The target is a PE domain-containing protein from Acidobacteriaceae, possibly a single domain of it: MSREINITVGSDTAATQLRQDFDELIARVNGDMMFQSIQADDPVSVEAAVTNAERSIDAHLREFTENGALQSLAGEIKQQFRESIEAQAKAAAQYAR

The starting binder is an antibody Fv: VH: EVKLVESGGGLVKPGGSLKLSCAASGFSIGISIMSWVRQTADKRLEWVASINEFGLTLYSGSVKGRFTISRDIARNILYLQMSSLRSEDTAMYYCARVDIDTRAFIHWGQGTLVTVSS VL: DVVVTQTPLSLPVSLGDQASISCRSSEVLVDSDGNTYLEWYLQKPGQSPKLLIYKVSNRFPGVPDRFSGSGSGTDFTLKISRVEAEDLGVYYCFDVRGNTFKFGGGTKLEIK

The predicted pose of the binder on its target:
């Protein structure tokens, strides 16, 4: 005989904030890296670009210190940037030579 | 000689979608920074999106989440997929090549007109 | 939020006059690498924009030497020492900094 209203509280807001903060972090890092020049056939130059991306990630993560979930993604984000930079450098070196 | 030719503009209703193309020649978009820039009827210019040689993308706040810049390196074509179009998106859309050292738009296409109207 | 303001909005001149166009940014335009990426473009009627000046004061190849750029910090100027008919159109300054890219509102150079 009773009508019950169930309200879910909390977790959707945290997931939304994580996605927003992640997207903003990526945008800031992409801004830093947009004009990065790489000699695609020089492994030292490629590794320097990876190091610059990792520094940019660390620097911008300091702007989100209250987001512990985002902080815990640092390694994954760095690995994704490394893989992308290395793959694009490999592809560019093939067409440059 | 560098050449950029946009296409795919037209009339579309609010909430609709449209995909713009930019055919490039005289250089490889795969080793270039490429951008979309739009000009509204009042002649104001607005940067829309950029993609660099590593595929990193950057969007203006006004289009983020609705537009996607992409490229087909083998065909040397830059794209702009536009979704959830609004009347404010009505503009002439230019494709442009960015010089990495000067960060300037050194080559521009002729533009393609997008009209978002009910 | 960065605001880039051009003045004047319209600049009527006679051929042969000197013209001066101002670009002002709400924030200092020095990038972390020490460079200022402030550019000037001209859009002639019926054409797409074309680059005139990059990094404040450098003329792009093919741009006549009657065009000069100057400025620092928040205030930048484009000067045309002797206006010619092919100089007529709309001039834009452009600011590239971080992930923020902003055009000025434009200045129409036109004959009196």
């Amino acid at each position: 005989m009773s009508r019950e209203i169930n309200i879910t509280v909390g977790s959707d807001t945290a997931a939304t904030q994580l996605r927003q903060d992640f997207d903003e972090l990526i945008a800031r890092v992409n801004g830093d890296m947009m004009f990065q020049s790489i000699q695609a056939d020089d492994p030292v130059s490629v590794e320097a670009a990876v190091t610059n991306a990792e520094r940019s990630i660390d620097a911008h993560l300091r702007e989100f210190t209250e987001n512990g979930a985002l902080q815990s993604l640092a390694g994954e984000i760095k690995q994704q940037f490394r893989e992308s930079i290395e793959a694009q450098a490999k592809a560019a070196a093939q067409y440059a030579r | 000689e560098v050449k950029l030719v946009e296409s795919g503009g037209g009339l579309v209703k609010p909430g609709g979608s449209l995909k713009l193309s930019c055919a490039a020649s005289g250089f490889s978009i795969g080793i270039s920074i490429m951008s979309w820039v739009r000009q509204t009827a009042d002649k104001r210019l607005e940067w829309v999106a950029s993609i660099n040689e590593f595929g990193l993308t950057l969007y203006s706040g006004s289009v983020k989440g609705r537009f996607t810049i992409s490229r087909d390196i083998a065909r040397n074509i830059l794209y702009l997929q536009m979704s959830s179009l609004r009347s404010e998106d009505t503009a002439m859309y230019y494709c442009a090549r960015v010089d990495i050292d000067t960060r300037a738009f050194i080559h521009w296409g002729q533009g393609t007109l997008v009209t978002v109207s009910s | 939020d960065v605001v880039v303001t051009q003045t004047p909005l319209s600049l009527p001149v006679s051929l042969g006059d000197q013209a001066s166009i101002s670009c002002r940014s709400s924030e200092v335009l020095v990038d972390s690498d020490g460079n200022t990426y402030l550019e000037w473009y001209l859009q002639k009627p019926g054409q797409s924009p074309k680059l005139l000046i990059y990094k404040v004061s450098n003329r792009f190849p093919g741009v006549p030497d009657r065009f000069s750029g100057s400025g620092s910090g928040t205030d930048f100027t484009l000067k045309i020492s002797r206006v010619e008919a092919e100089d007529l159109g709309v001039y834009y300054c452009f600011d590239v900094r971080g992930n923020t890219f902003k055009f000025g509102g434009g200045t129409k150079l036109e004959i009196k």

The site is a target loop, F35 to I38, and nearby helical residues including A27, N30, M33, M34, F81 and Q88. Binder residues are marked heavy or light and numbered sequentially along each chain; unmarked residues are the target's. All structures here are predictions, and each binding outcome is computed from them, not measured. Each candidate is compared with the parent sequence, the best design up to that point.

## Candidate 1

Heavy L56 in CDR-H2 lies against N30, M33 and F81, and heavy I100 in CDR-H3 against F35 and S37. What does heavy L56H/I100Y do?

Result: Predicted affinity decreases. The tyrosine adds Q36, but the histidine only grazes the target, and heavy T57 and L58 lose their contacts with N30 and A27. A polar ring may suit the greasy M33/F81 patch poorly, though either swap could be responsible.

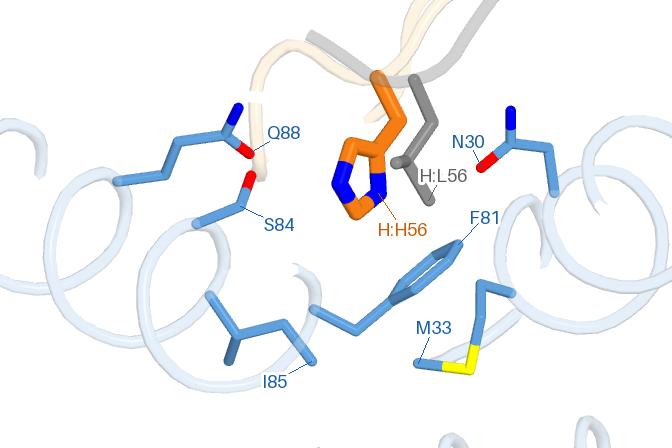
Heavy L56H near N30, M33 and F81, with the old side chain gray, the new one orange and target residues blue. Each close-up shows one of several predicted models, with close polar atoms joined by dashes; a bond that most other predictions lack is treated as absent in the text.

## Candidate 2

Heavy R103 in CDR-H3 rests against F35. How does heavy R103K compare?

Result: Predicted affinity is essentially unchanged, and the parent stays. Lysine also meets F35, probably because it offers a similarly long, positively charged side chain.

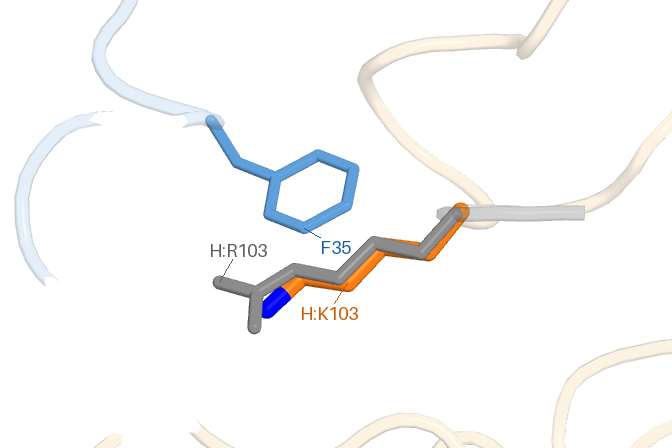
Heavy R103K beside F35.

## Candidate 3

In CDR-H2, heavy N52 hydrogen-bonds to the backbone of M33 and M34, while heavy L58 touches A27. What follows from heavy N52V/L58V?

Result: This is expected to be a much weaker binder. The prediction cannot place it reliably. Valine cannot make asparagine's side-chain hydrogen bonds and has less reach than leucine, so both swaps may contribute.

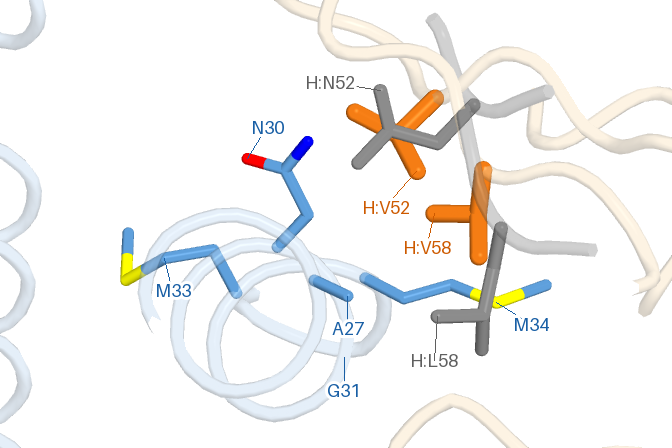
Heavy N52V/L58V with A27, N30, G31, M33 and M34.

## Candidate 4

The backbone of heavy T57 in CDR-H2 hydrogen-bonds to N30, and heavy R103 contacts F35. How does heavy T57Q/R103F fare?

Result: It comes out far behind in the prediction, with no dependable binding geometry. Glutamine might disturb the CDR-H2 backbone, or the lost charge might matter; the pair cannot separate these explanations.

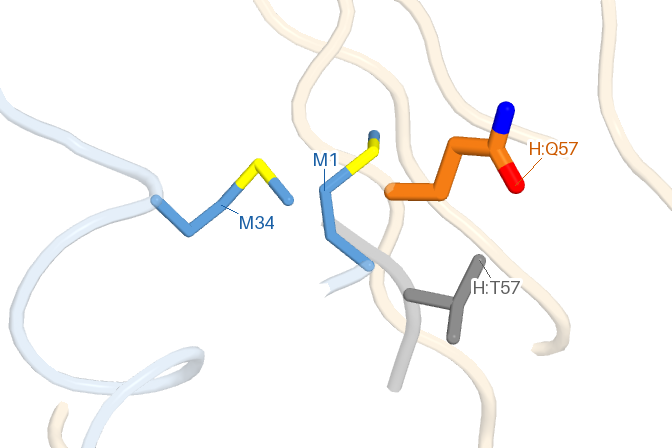
Heavy T57Q with M1 and M34.

## Candidate 5

Light F101 in CDR-L3 sits against F35. What is the effect of light F101Y?

Result: The swap is expected to enhance affinity and enters the parent sequence. Tyrosine keeps the aromatic contact with F35. Its hydroxyl may suit a partly exposed position, but the contacts do not explain the gain.

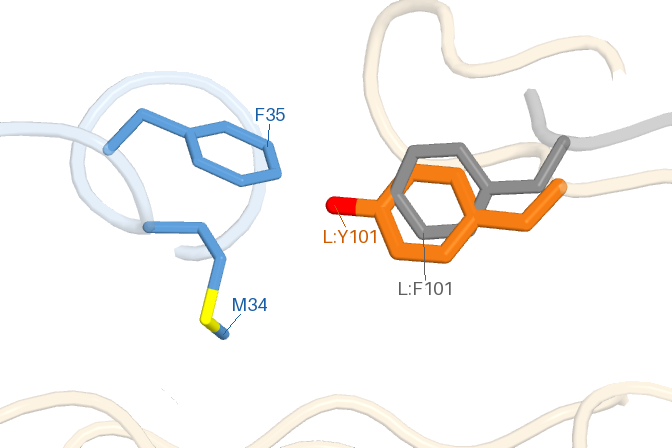
Light F101Y beside M34 and F35.

## Candidate 6

Light Y101 now lies against F35. What happens with light Y101R?

Result: Predicted affinity decreases. Arginine still reaches F35, and light N99 gains a contact with R28. Since both phenylalanine and tyrosine do better, a neutral aromatic ring probably fits this spot better than a flexible, charged chain.

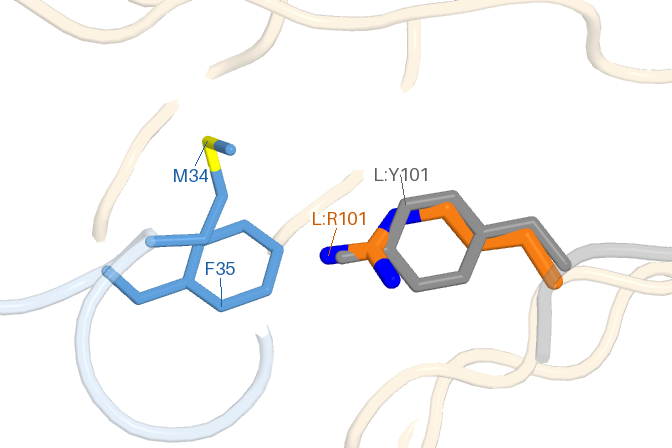
Light Y101R beside M34 and F35.

## Candidate 7

Heavy N52 bonds to the M33 and M34 backbone, and heavy I100 touches F35 and S37. Where does heavy N52A/I100F land?

Result: Behind the parent in the prediction. Alanine still touches M34 but makes no hydrogen bonds, and heavy F54 loses Q36. Phenylalanine keeps the isoleucine's partners, so the missing bonds are the likelier cause, although neither swap is tested alone.

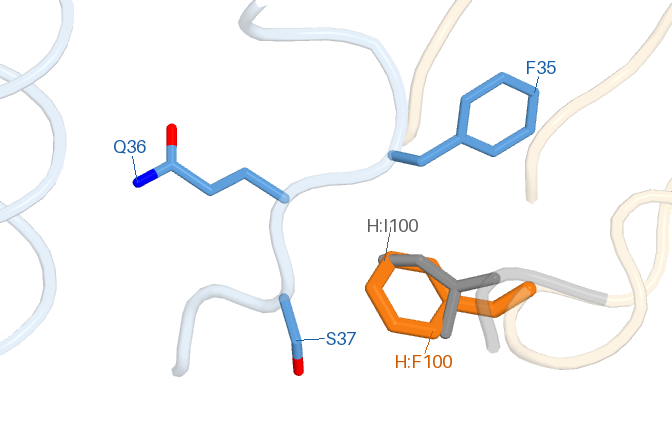
Heavy I100F with F35, Q36 and S37.

## Candidate 8

Heavy S50 in CDR-H2 contacts M34, as does the hydrogen-bonding heavy N52. What does heavy S50A/N52F do?

Result: The pair is expected to reduce affinity sharply, and the modelled placement is uncertain. Phenylalanine cannot replace the hydrogen bonds and may crowd M34. The alanine's share is unknown.

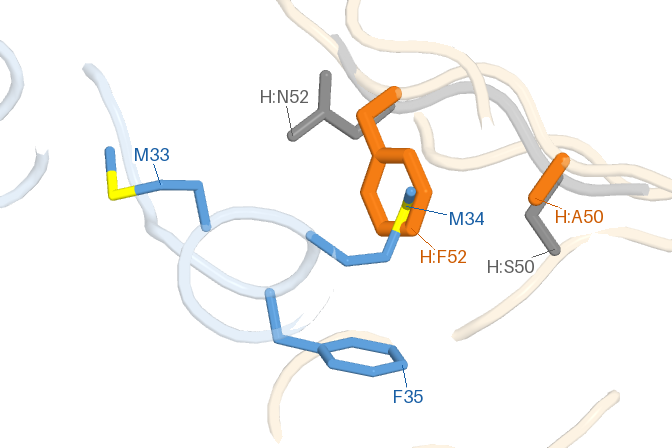
Heavy S50A/N52F laid onto the earlier design's pose, with M33, M34 and F35.

## Candidate 9

In CDR-H1, heavy S28 brushes Y95, and heavy I33 meets M34 and F35. How does heavy S28A/I33V compare?

Result: Predicted affinity increases, and both swaps are carried forward. The alanine has no consistent contact, the valine keeps F35 but not M34, and heavy I100 loses S37. These contacts do not account for the gain, and neither swap can be credited alone.

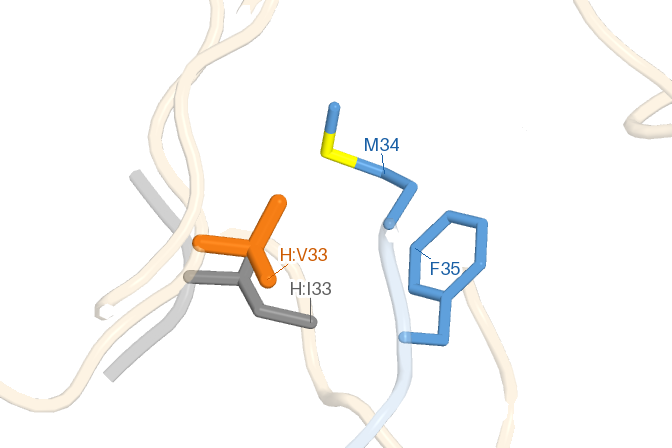
Heavy I33V beside M34 and F35.

## Candidate 10

Heavy L58 now lies across A27, N30, G31 and M34, with heavy R103 against F35. What comes of heavy L58K/R103K?

Result: A much weaker binder is expected. Heavy K103 keeps F35, but heavy K58 only skims G31 and M34, and light N99 loses A27. Heavy R103K alone made little difference earlier, which points to the charge at heavy 58 sitting badly on a largely nonpolar surface.

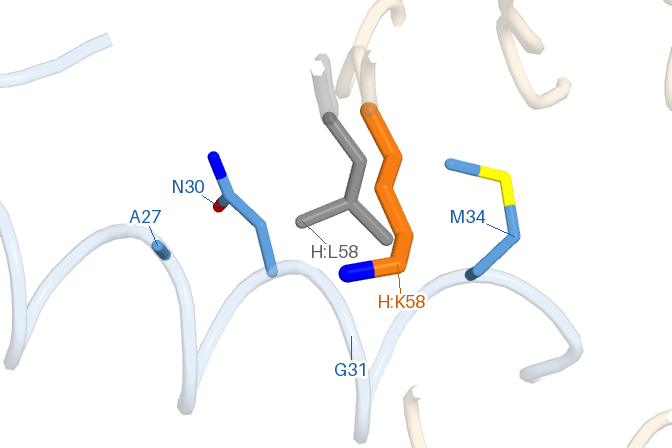
Heavy L58K with A27, N30, G31 and M34.

## Candidate 11

Heavy G30 in CDR-H1 makes a backbone hydrogen bond to Q88, and heavy V98 in CDR-H3 touches F35. What does heavy G30A/V98P bring?

Result: It comes out ahead in the prediction and becomes the parent. The alanine trades the Q88 bond for contact with A92 and Y95, while proline keeps F35. Heavy I73 gains A91, and heavy I100 regains S37. Added nonpolar contact and stiffer loops could both help.

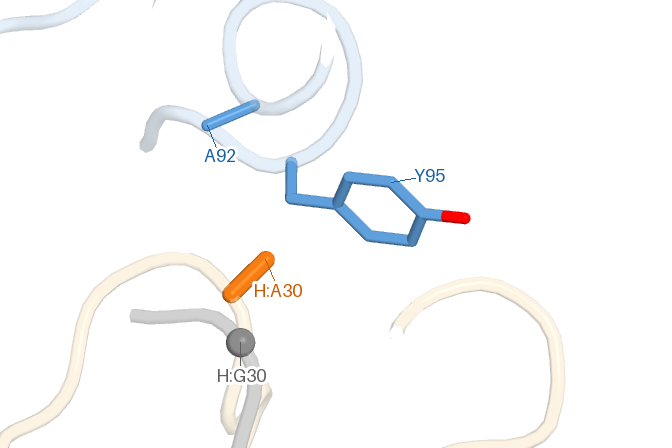
Heavy G30A beside A92 and Y95.

## Candidate 12

Heavy L58 covers A27, N30, G31 and M34. What happens with heavy L58D alone?

Result: Predicted affinity decreases steeply. Aspartate retains only a faint contact with M34. Heavy F54 gains Q88, but heavy T57 loses its N30 hydrogen bond and heavy I73 loses A91. A short, charged side chain probably cannot cover this patch, and the surrounding interface appears to shift.

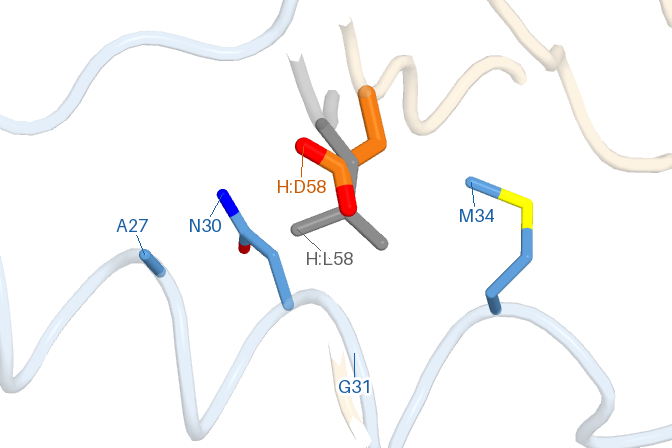
Heavy L58D with A27, N30, G31 and M34.

## Candidate 13

Heavy V33 touches M34 and F35 in the current parent, and heavy L58 spans A27, N30, G31 and M34. How does heavy V33T/L58S fare?

Result: It falls far behind in the prediction, which finds no trustworthy arrangement. Both swaps put hydroxyls where hydrocarbon met the target, plausibly weakening the nonpolar cover around M34.

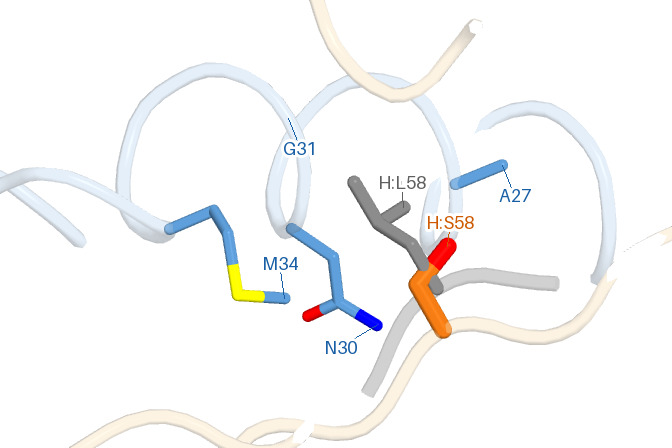
Heavy L58S with A27, N30, G31 and M34.

## Candidate 14

Heavy G55 in CDR-H2 grazes Q88, and heavy I100 contacts F35, Q36 and S37. What is the effect of heavy G55N/I100V?

Result: Predicted affinity holds about level, so the parent is kept. The asparagine rests against Q88 and forms a backbone-to-backbone hydrogen bond with M1. The valine only brushes F35 and S37, heavy F54 loses M33, and heavy I73 loses Y95. Gains and losses may cancel.

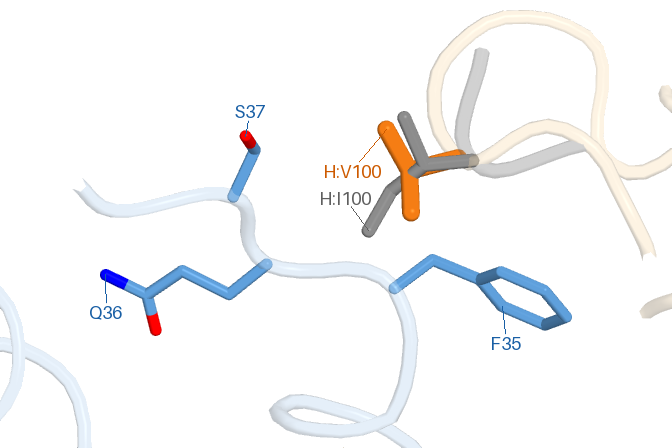
Heavy I100V with F35, Q36 and S37.

## Candidate 15

Heavy G55 makes slight contact with Q88, while heavy L58 lies over A27, N30, G31 and M34. Where does heavy G55Q/L58Q land?

Result: These swaps are expected to reduce affinity greatly. Heavy Q55 hydrogen-bonds to Q88, but framework residue heavy R71 loses its own bond there. Heavy Q58 misses A27, and heavy F54 loses M33 and A49. As in earlier candidates, losing the leucine is a likely cause, though heavy G55Q may contribute.

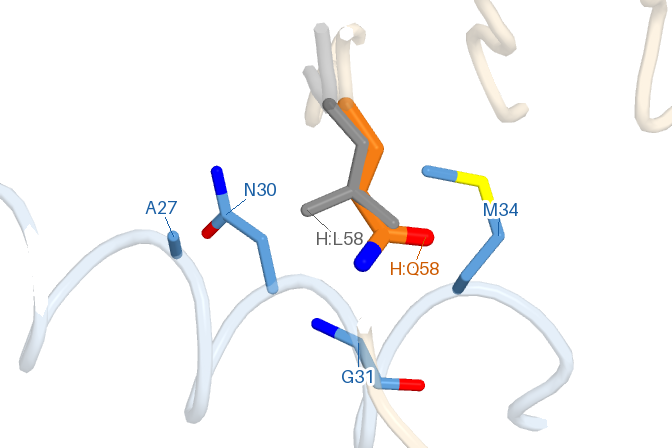
Heavy L58Q with A27, N30, G31 and M34.

## Candidate 16

Heavy I31 in CDR-H1 rests against Y95, and heavy R103 against F35. What does heavy I31V/R103L do?

Result: The candidate is expected to be a weaker binder. Leucine keeps F35, while valine only skims A92, Y95 and A96. Shorter reach at heavy 31 or lost charge at heavy 103 could explain it.

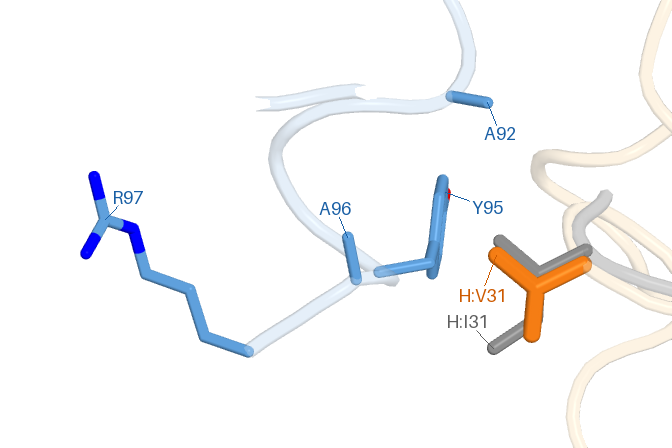
Heavy I31V with A92, Y95, A96 and R97.

## What this target wants

The best design is candidate 11, carrying heavy S28A/G30A/I33V/V98P and light F101Y. It comes out far ahead of the start in the prediction, with a confidently modelled interface.

Its sequence is: VH: EVKLVESGGGLVKPGGSLKLSCAASGFAIAISVMSWVRQTADKRLEWVASINEFGLTLYSGSVKGRFTISRDIARNILYLQMSSLRSEDTAMYYCARPDIDTRAFIHWGQGTLVTVSS VL: DVVVTQTPLSLPVSLGDQASISCRSSEVLVDSDGNTYLEWYLQKPGQSPKLLIYKVSNRFPGVPDRFSGSGSGTDFTLKISRVEAEDLGVYYCFDVRGNTYKFGGGTKLEIK

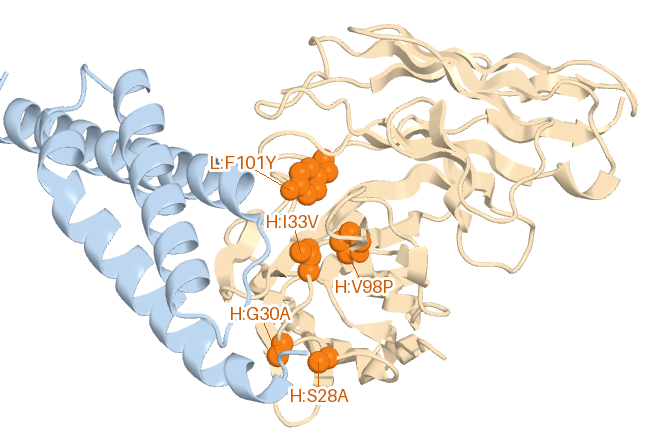
The final complex, with the target pale blue, the binder pale orange and side chains that differ from the start as orange spheres.

The predictions favor a largely nonpolar interface centered on M34 and F35. In CDR-H2, they favor leucine at heavy 58 over A27, N30, G31 and M34, and asparagine at heavy 52 for its hydrogen bonds to the target backbone. Every candidate replacing either falls behind, though mostly alongside another swap. Heavy F54 and L56 cover the hydrophobic surface around M33, and the heavy T57 backbone bonds to N30.

Around F35, the predictions favor an aromatic residue at light 101, preferably tyrosine, with compact nonpolar residues at heavy 33, 98 and 100. Arginine or lysine suits heavy 103. Toward A92 and Y95, the preferred design uses alanine at heavy 28 and 30 and isoleucine at heavy 31.

They argue against charged, polar or shorter residues at heavy 58, nonpolar residues at heavy 52, and arginine at light 101. On evidence from paired swaps only, they also discourage histidine at heavy 56, aromatic rings at heavy 100 and removing the charge at heavy 103.